# Reading a minibinder's interface with translation initiation factor IF-1

The starting design is a 93-residue minibinder that lays its third strand against translation initiation factor IF-1 from Chlorobium luteolum.

Target sequence: MAKEEAIEIEGVILEALPNAQFKVKLENSLEVLAHVSGKIRMHYIRILPGDKVKVQISPYDISKGRITYRYK

Starting binder sequence: SLNERRARAIARKGERIGKNIARDEGLKVKFSSVLDEEGEEITLQFDFTDKDGNKEYFLAFLPVDISEDEFIEIMAEMFELSEDKIKEYLAQQ

Predicted structure:
């Protein structure tokens, strides 16, 4: 439980990479690689560059994030 | 494995749909797919680029044992096309 303390931070989609990964520019100006998992959509999702997202980052692995929400 | 074979079949169908949409709409498309570690869910990814360079990305998260009818429904809903149009794209080479 403590090792799963995720930090949520907002960012914007810069571009898609293969295999459901995206470059995201976070509000703190860092660029991270974030993946989209089935947890945020049941069947499908449509994403555009510039879309605002929430990214979940583990304090124990800050090299990769997980996109958990997409704002309209 | 059976799940890997099912995943490849879904990916081929997805790629065919994406390429036919791109041809009809005058778009470029890059298609990719990835099977999860458990071998139970395949993600299809469609990266469309129009002639002005505008980009649009679609991702579908599908169980590998999805029925063809349900697959068609999801593709139609995602691309905002009729199921008949998806069936037509699947029939094209």
């Amino acid at each position: 439980m403590a090792k799963e303390e995720a930090i949520e931070i907002e960012g914007v989609i810069l571009e898609a990479l293969p295999n459901a990964q995206f470059k995201v520019k976070l509000e703190n100006s860092l660029e991270v690689l974030a993946h989209v998992s089935g947890k945020i959509r049941m069947h499908y999702i449509r994403i555009l560059p510039g879309d605002k997202v929430k990214v979940q980052i583990s304090p124990y692995d800050i090299s990769k994030g997980r996109i958990t929400y997409r704002y309209k | 494995s059976l799940n890997e074979r099912r995943a490849r079949a879904i990916a081929r169908k997805g790629e065919r749909i994406g390429k036919n949409i791109a041809r009809d709409e005058g778009l470029k498309v890059k298609f990719s797919s990835v099977l999860d570690e458990e071998g139970e869910e395949i993600t299809l990814q469609f990266d469309f680029t129009d002639k002005d360079g505008n980009k649009e990305y679609f991702l579908a998260f599908l169980p590998v044992d999805i029925s063809e009818d349900e697959f068609i429904e999801i593709m139609a809903e995602m691309f905002e096309l009729s199921e008949d149009k998806i069936k037509e794209y699947l029939a094209q080479q």

The binder's Y57, L59 and F61 form backbone hydrogen bonds with the target's I47, I45 and H43, respectively, while their side chains rest on a largely nonpolar surface. From strand 2, the binder's Q45 reaches a target loop, and helix 2 lies against the target's H43 and Y44.

All structures and outcomes here are model predictions, and experiments might show something different. Each design adds mutations to the parent, the best binder so far. They come in pairs, so an outcome belongs to both.

## Strand 3 and the neighbouring strand

What does L59F+A60H, in the middle of strand 3, do to the starting design?

Result: Predicted binding is much weaker, and the model finds no reliable placement for the binder. In the parent, L59 nestles against the target's A20 and F22, while A60 only grazes the target's H43 and Y44. Two added rings may crowd the paired strands.

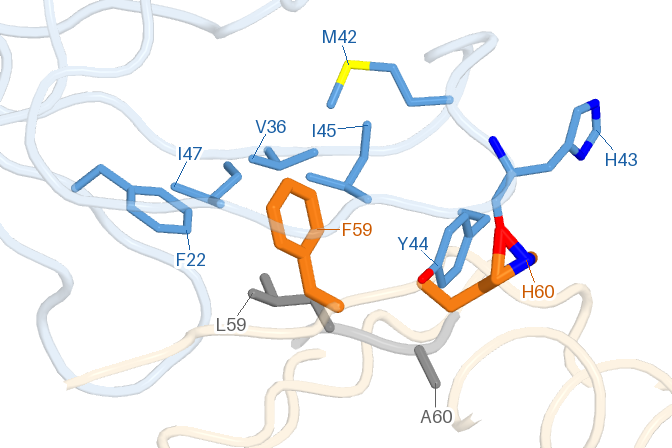
L59F+A60H near the target's F22, H43, Y44 and I45, with old side chains gray, new ones orange and target residues blue. In every panel, a dashed line is a polar contact in that particular model; only those that persist from model to model count as bonds in the text.

How does D47S+F61L, spanning strands 2 and 3, compare?

Result: It comes out far behind in the prediction, with no dependable bound structure. The parent's D47 only skims the target's A16, but its F61 covers the target's V36, S37, G38, Y44 and I45. Leucine is also hydrophobic, yet may lack the broad face needed to span that patch.

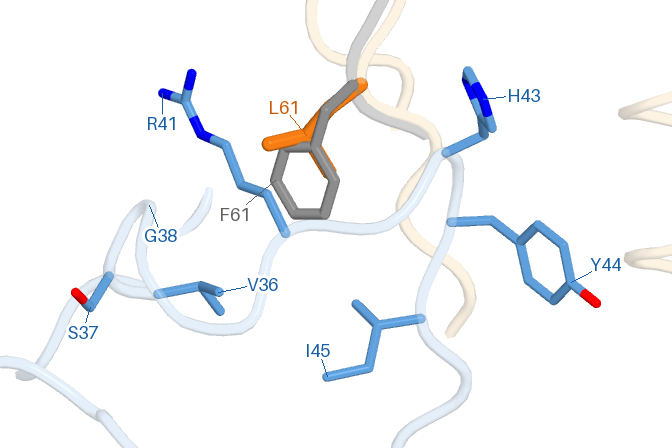
F61L beside the target's V36, S37, G38, Y44 and I45.

What happens with Q45K+L59M, on the same two strands?

Result: The pair is predicted to impair binding severely, leaving the binder's position uncertain. The parent's Q45 hydrogen-bonds to the backbone of the target's L17, N19 and A20. An amide can both donate and accept such bonds, whereas lysine only donates. Methionine also changes the shape offered to the target's F22.

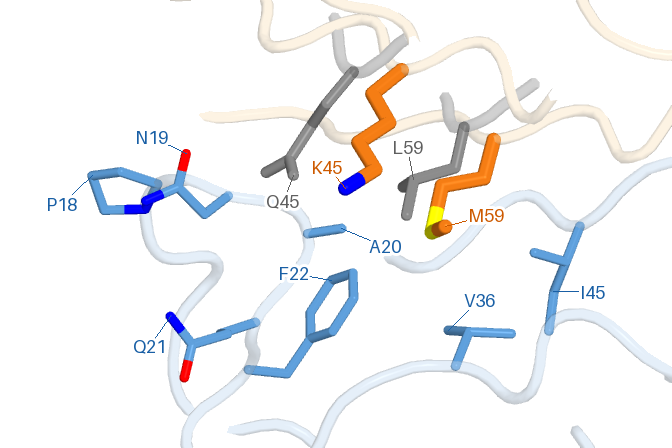
Q45K+L59M near the target's N19, A20 and F22.

## The target's loops and the binder's helix 2

How does the binder fare with Q45L+I74L, in strand 2 and helix 2?

Result: Predicted binding is weaker. The binder's L45 touches the target's A16, but its side chain cannot make glutamine's hydrogen bonds. The binder's L74 keeps the target's H43 and adds Y44. Elsewhere, the binder's L59 loses the target's A20, and F61 loses the target's S37 and G38, suggesting a less snug fit.

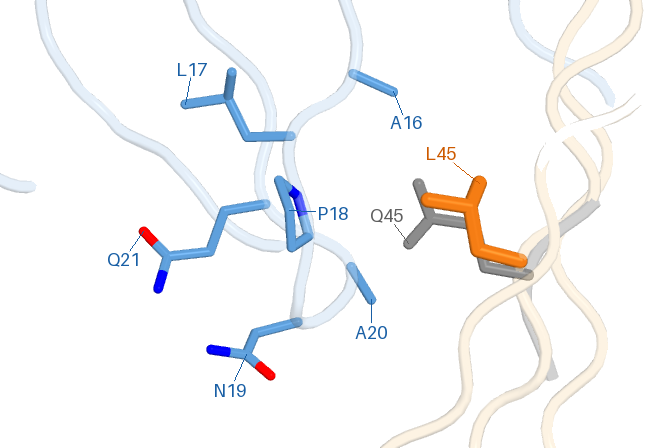
Q45L beside the target's A16, L17, N19 and A20.

What about L59M+E70F, in strand 3 and helix 2?

Result: This design falls behind in the prediction. The binder's M59 retains leucine's contacts and adds packing against the target's I45. The binder's F70 reaches the target's H43, where glutamate had no lasting contact, and its E41 gains a salt bridge to the target's R41. However, the binder's F61 slips off the target's S37 and G38, which may outweigh those gains.

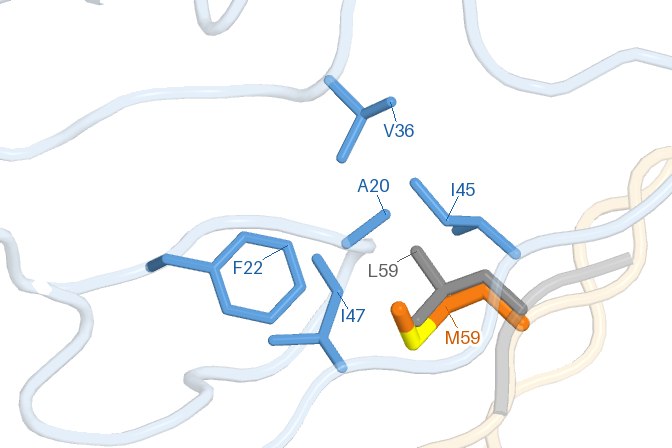
L59M among the target's A20, F22 and I45.

## The target's R46 and the surface around F22

What follows from E56M+L59S, both on strand 3?

Result: Predicted binding is far weaker, and no convincing complex emerges. The parent's E56 lies against the target's R46 and L48 and forms a salt bridge with that arginine, which neutral methionine cannot do. Small, polar serine would probably leave the target's F22 poorly covered.

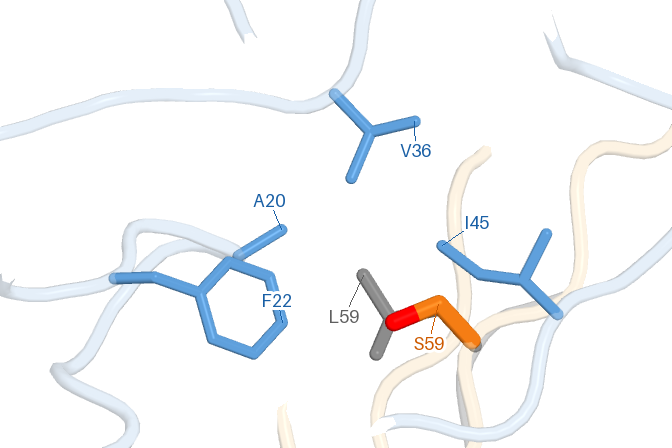
L59S facing the target's A20 and F22.

Where does S33R+L59F, on strands 1 and 3, leave the binder?

Result: It lands far behind the parent in the prediction, without a settled binding position. The parent's S33 only brushes the target's N19, and arginine brings length and charge to that edge. Both designs containing L59F fare badly, suggesting that a ring fits poorly beside the target's F22, though neither tests it alone.

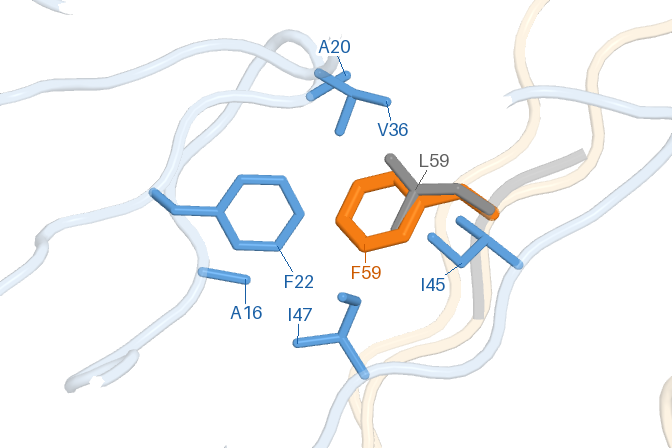
L59F near the target's A20, F22 and I45.

What is the effect of E56W+A60N on strand 3?

Result: These mutations are predicted to impair binding. The binder's W56 still touches the target's L48 but loses both the packing and the salt bridge with the target's R46. The binder's N60 remains as peripheral as alanine was. The lost charge pair is the likeliest explanation.

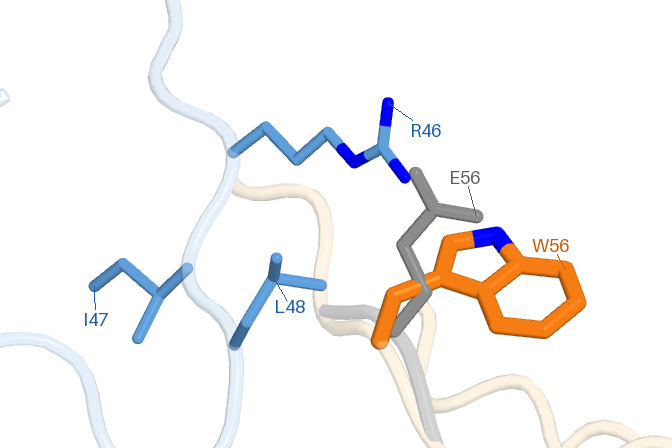
E56W beside the target's R46 and L48.

## The target's V36 patch and the binder's strand 3

How does Q45T+F61I, on strands 2 and 3, turn out?

Result: Predicted binding drops sharply, and the model cannot place the binder with confidence. Threonine is polar but may be too short to reach the target backbone as glutamine does. Isoleucine branches close to its own backbone and offers no flat ring to the target's V36, S37 and G38.

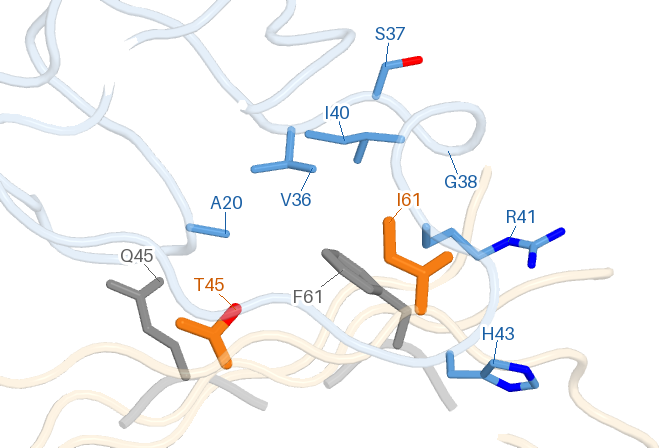
Q45T+F61I near the target's A20, V36, S37 and G38.

What does F61Y+E77F, in strand 3 and helix 2, bring?

Result: The design trails far behind in the prediction, with no trustworthy bound arrangement. Tyrosine adds a hydroxyl to the ring that faces the target's V36 patch. E77F replaces a charged residue lying against the target's Y44 with a bulky nonpolar one. Either could disturb the fit.

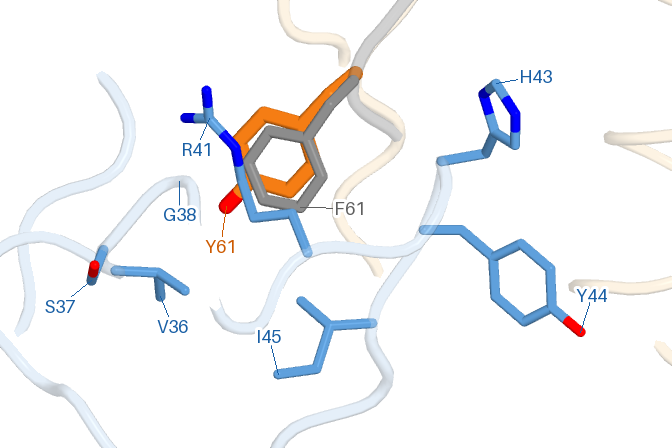
F61Y near the target's V36, G38 and Y44.

And L59A+F61R, both on strand 3?

Result: Predicted binding is much weaker, and the complex is poorly defined. Alanine removes most of the side chain that meets the target's A20 and F22, while arginine puts a charge where a ring covered the target's V36 and I45. Much of the hydrophobic contact is probably lost.

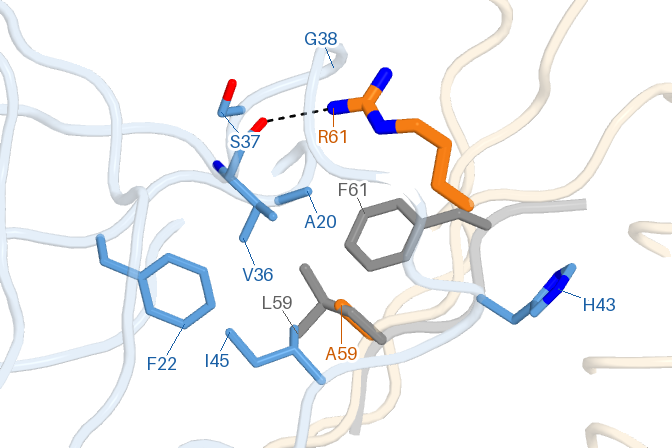
L59A+F61R near the target's F22, V36 and I45.

What comes of Y57K+E77M, in strand 3 and helix 2?

Result: A large loss of binding is predicted, with no clear docking position. The parent's Y57 touches the target's E15, A16, F22, I47 and P49 and hydrogen-bonds to the backbone of that A16. A slender lysine is unlikely to replace so broad a contact. Methionine also alters the binder's surface beside the target's Y44.

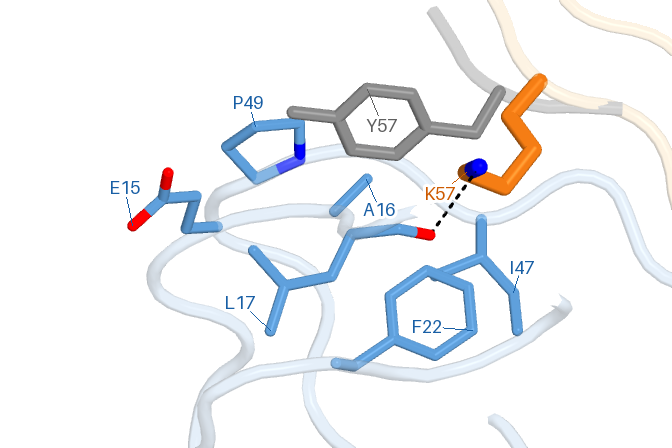
Y57K among the target's E15, A16, F22, I47 and P49.

## Around the target's H43 and Y44

How does Q45E+M78R, in strand 2 and helix 2, compare with the parent?

Result: It comes out far behind in the prediction, and its placement is unreliable. Glutamate has glutamine's shape but cannot donate hydrogen bonds to the target's backbone carbonyls. Arginine introduces charge where the parent's M78 rests against the target's Y44.

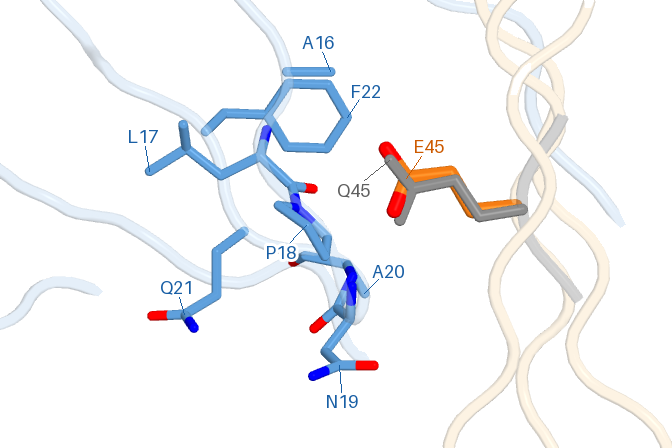
Q45E, laid onto the parent's pose, near the target's L17, N19 and A20.

What happens with F61Y+E70K, in strand 3 and helix 2?

Result: Predicted binding is stronger, and this design replaces the starting one as the parent. The binder's Y61 keeps the backbone bond to the target's H43 but loses phenylalanine's packing, and its K70 only grazes that histidine. These contacts do not explain the gain. Since F61Y fared badly alongside E77F, the accompanying mutation evidently matters.

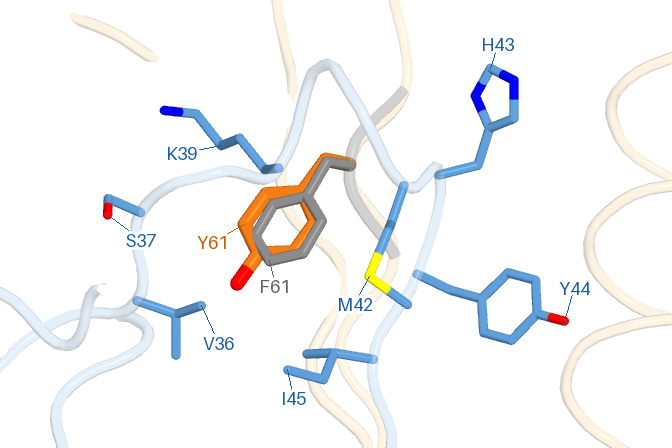
F61Y near the target's V36, S37, H43 and Y44.

What does A60P+Y61F, on strand 3, do to this parent?

Result: It is predicted to improve binding and becomes the parent, with K70 retained. The binder's F61 again covers the target's V36, S37, G38, Y44 and I45. The binder's E41 gains a hydrogen bond to the backbone of the target's G38, and L59 adds packing against the target's I45. The binder's P60 hardly meets the target, but its restricted backbone may steady the strand.

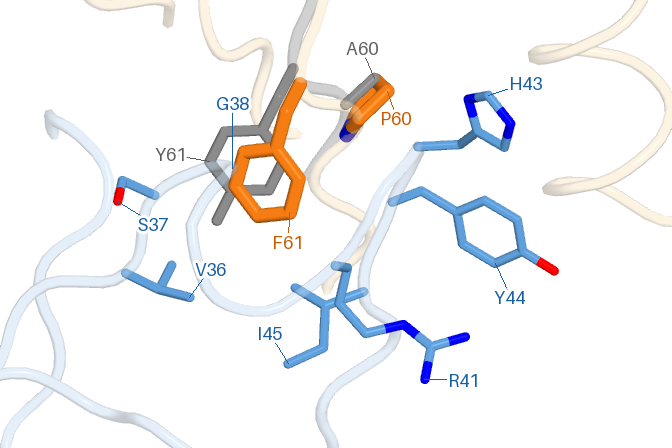
A60P+Y61F beside the target's V36, G38, H43, Y44 and I45.

How does F61L+I74T, in strand 3 and helix 2, fare?

Result: Predicted binding is far weaker. The binder's L61 touches only the target's R41, giving up the whole patch and the backbone bond to the target's H43. The smaller, polar T74 loses that histidine too, and the binder's E41 no longer bonds to the target's G38. This end of the interface appears to loosen.

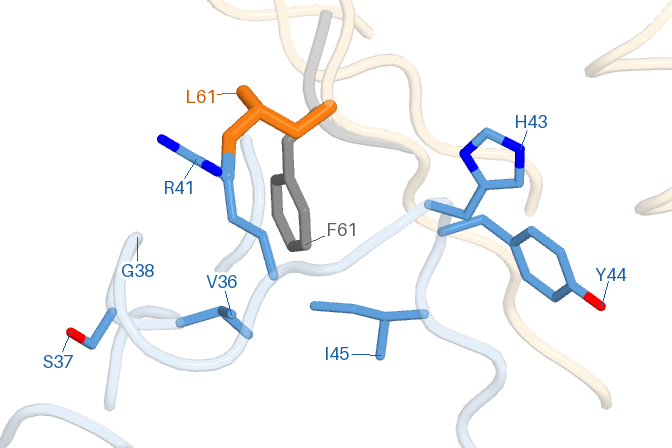
F61L near the target's V36, G38, R41 and H43.

## The binder's strands and the interface margins

What about V34P+F58Y, on strands 1 and 3?

Result: The pair comes out behind in the prediction. The binder's P34 still meets the target's N19, and Y58 still meets the target's R46, so the contacts offer no explanation. Proline lacks a backbone NH and might unsettle strand 1 at this position.

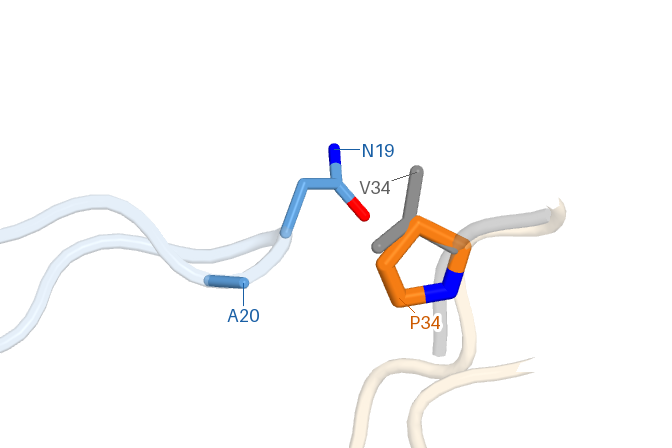
V34P beside the target's N19 and A20.

What is the outcome of L59I+K70R, in strand 3 and helix 2?

Result: It is predicted to impair binding greatly. The binder's I59 keeps leucine's contacts, and R70 gains a hydrogen bond to the target's H43. Yet the binder's Y57 loses the target's F22, and its E41 loses the bond to the target's G38. Isoleucine's different branching may shift its neighbours, although the arginine could also be responsible.

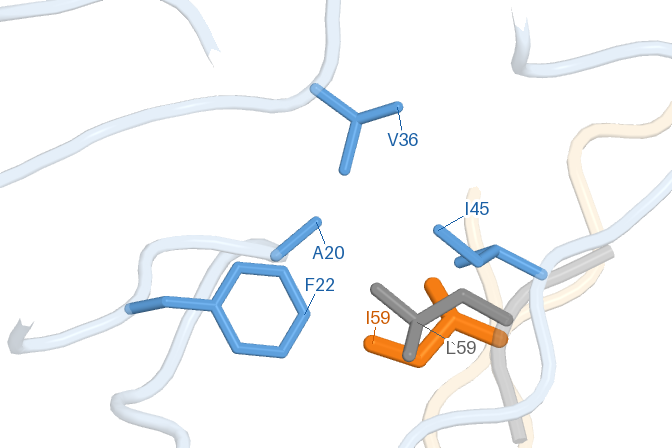
L59I among the target's A20, F22 and I45.

What does I42V+E80D, in strand 2 and a loop, change?

Result: Predicted binding is stronger, and both mutations are kept. Each shortens a side chain by one carbon while preserving its character. Neither position makes lasting contact with the target before or after, so any effect is presumably indirect, perhaps through the binder's own fold.

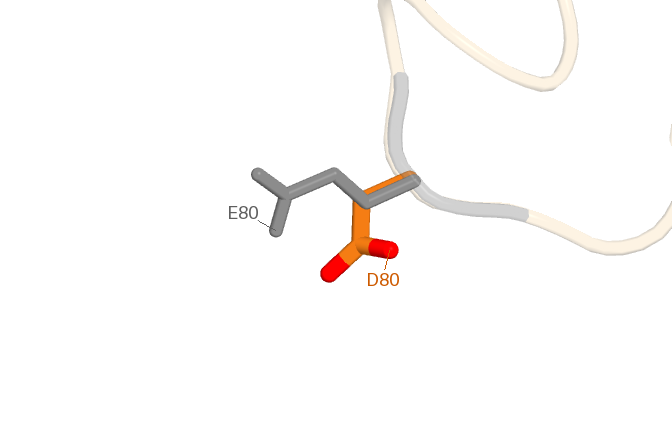
E80D, with no target residue close enough to be drawn.

## The complex as a whole

That last design is the best overall. It carries I42V+A60P+E70K+E80D, comes out far ahead of the start in the prediction, and has a confidently modelled interface.

Final binder sequence: SLNERRARAIARKGERIGKNIARDEGLKVKFSSVLDEEGEEVTLQFDFTDKDGNKEYFLPFLPVDISEDKFIEIMAEMFDLSEDKIKEYLAQQ

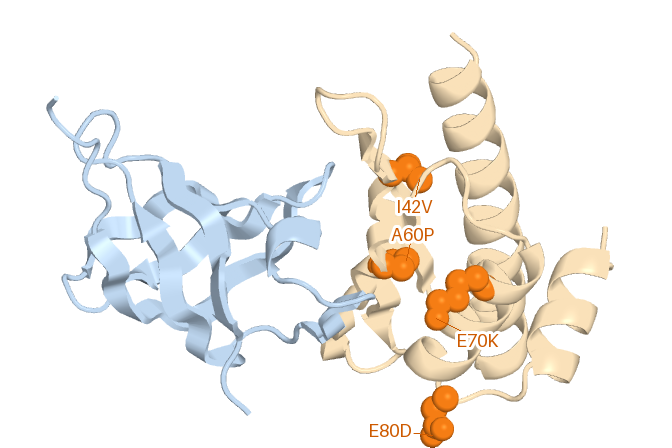
The whole final complex, with the target pale blue, the binder pale orange and side chains that differ from the start as orange spheres.

## What IF-1 wants from a binder

The predictions favor a strand paired with the target's H43, I45 and I47, carrying three hydrophobic side chains: tyrosine at binder position 57 over the target's F22 and P49, leucine at 59 against the target's A20 and F22, and phenylalanine at 61 across the target's V36 patch. Tyrosine at 61 can be tolerated but packs less well in the model.

Around this core, they favor the binder's Q45 for hydrogen bonds to the target's loop backbone, its E56 for the salt bridge to the target's R46, and its I74, E77 and M78 against the target's H43 and Y44.

Because mutations come in pairs, individual preferences remain inferences. The predictions argue against replacing Q45 or L59, even with close relatives, removing the ring at 57 or 61, or losing the charge at 56. The mutations that survive all sit at the margins or away from the target, leaving these central side chains in place.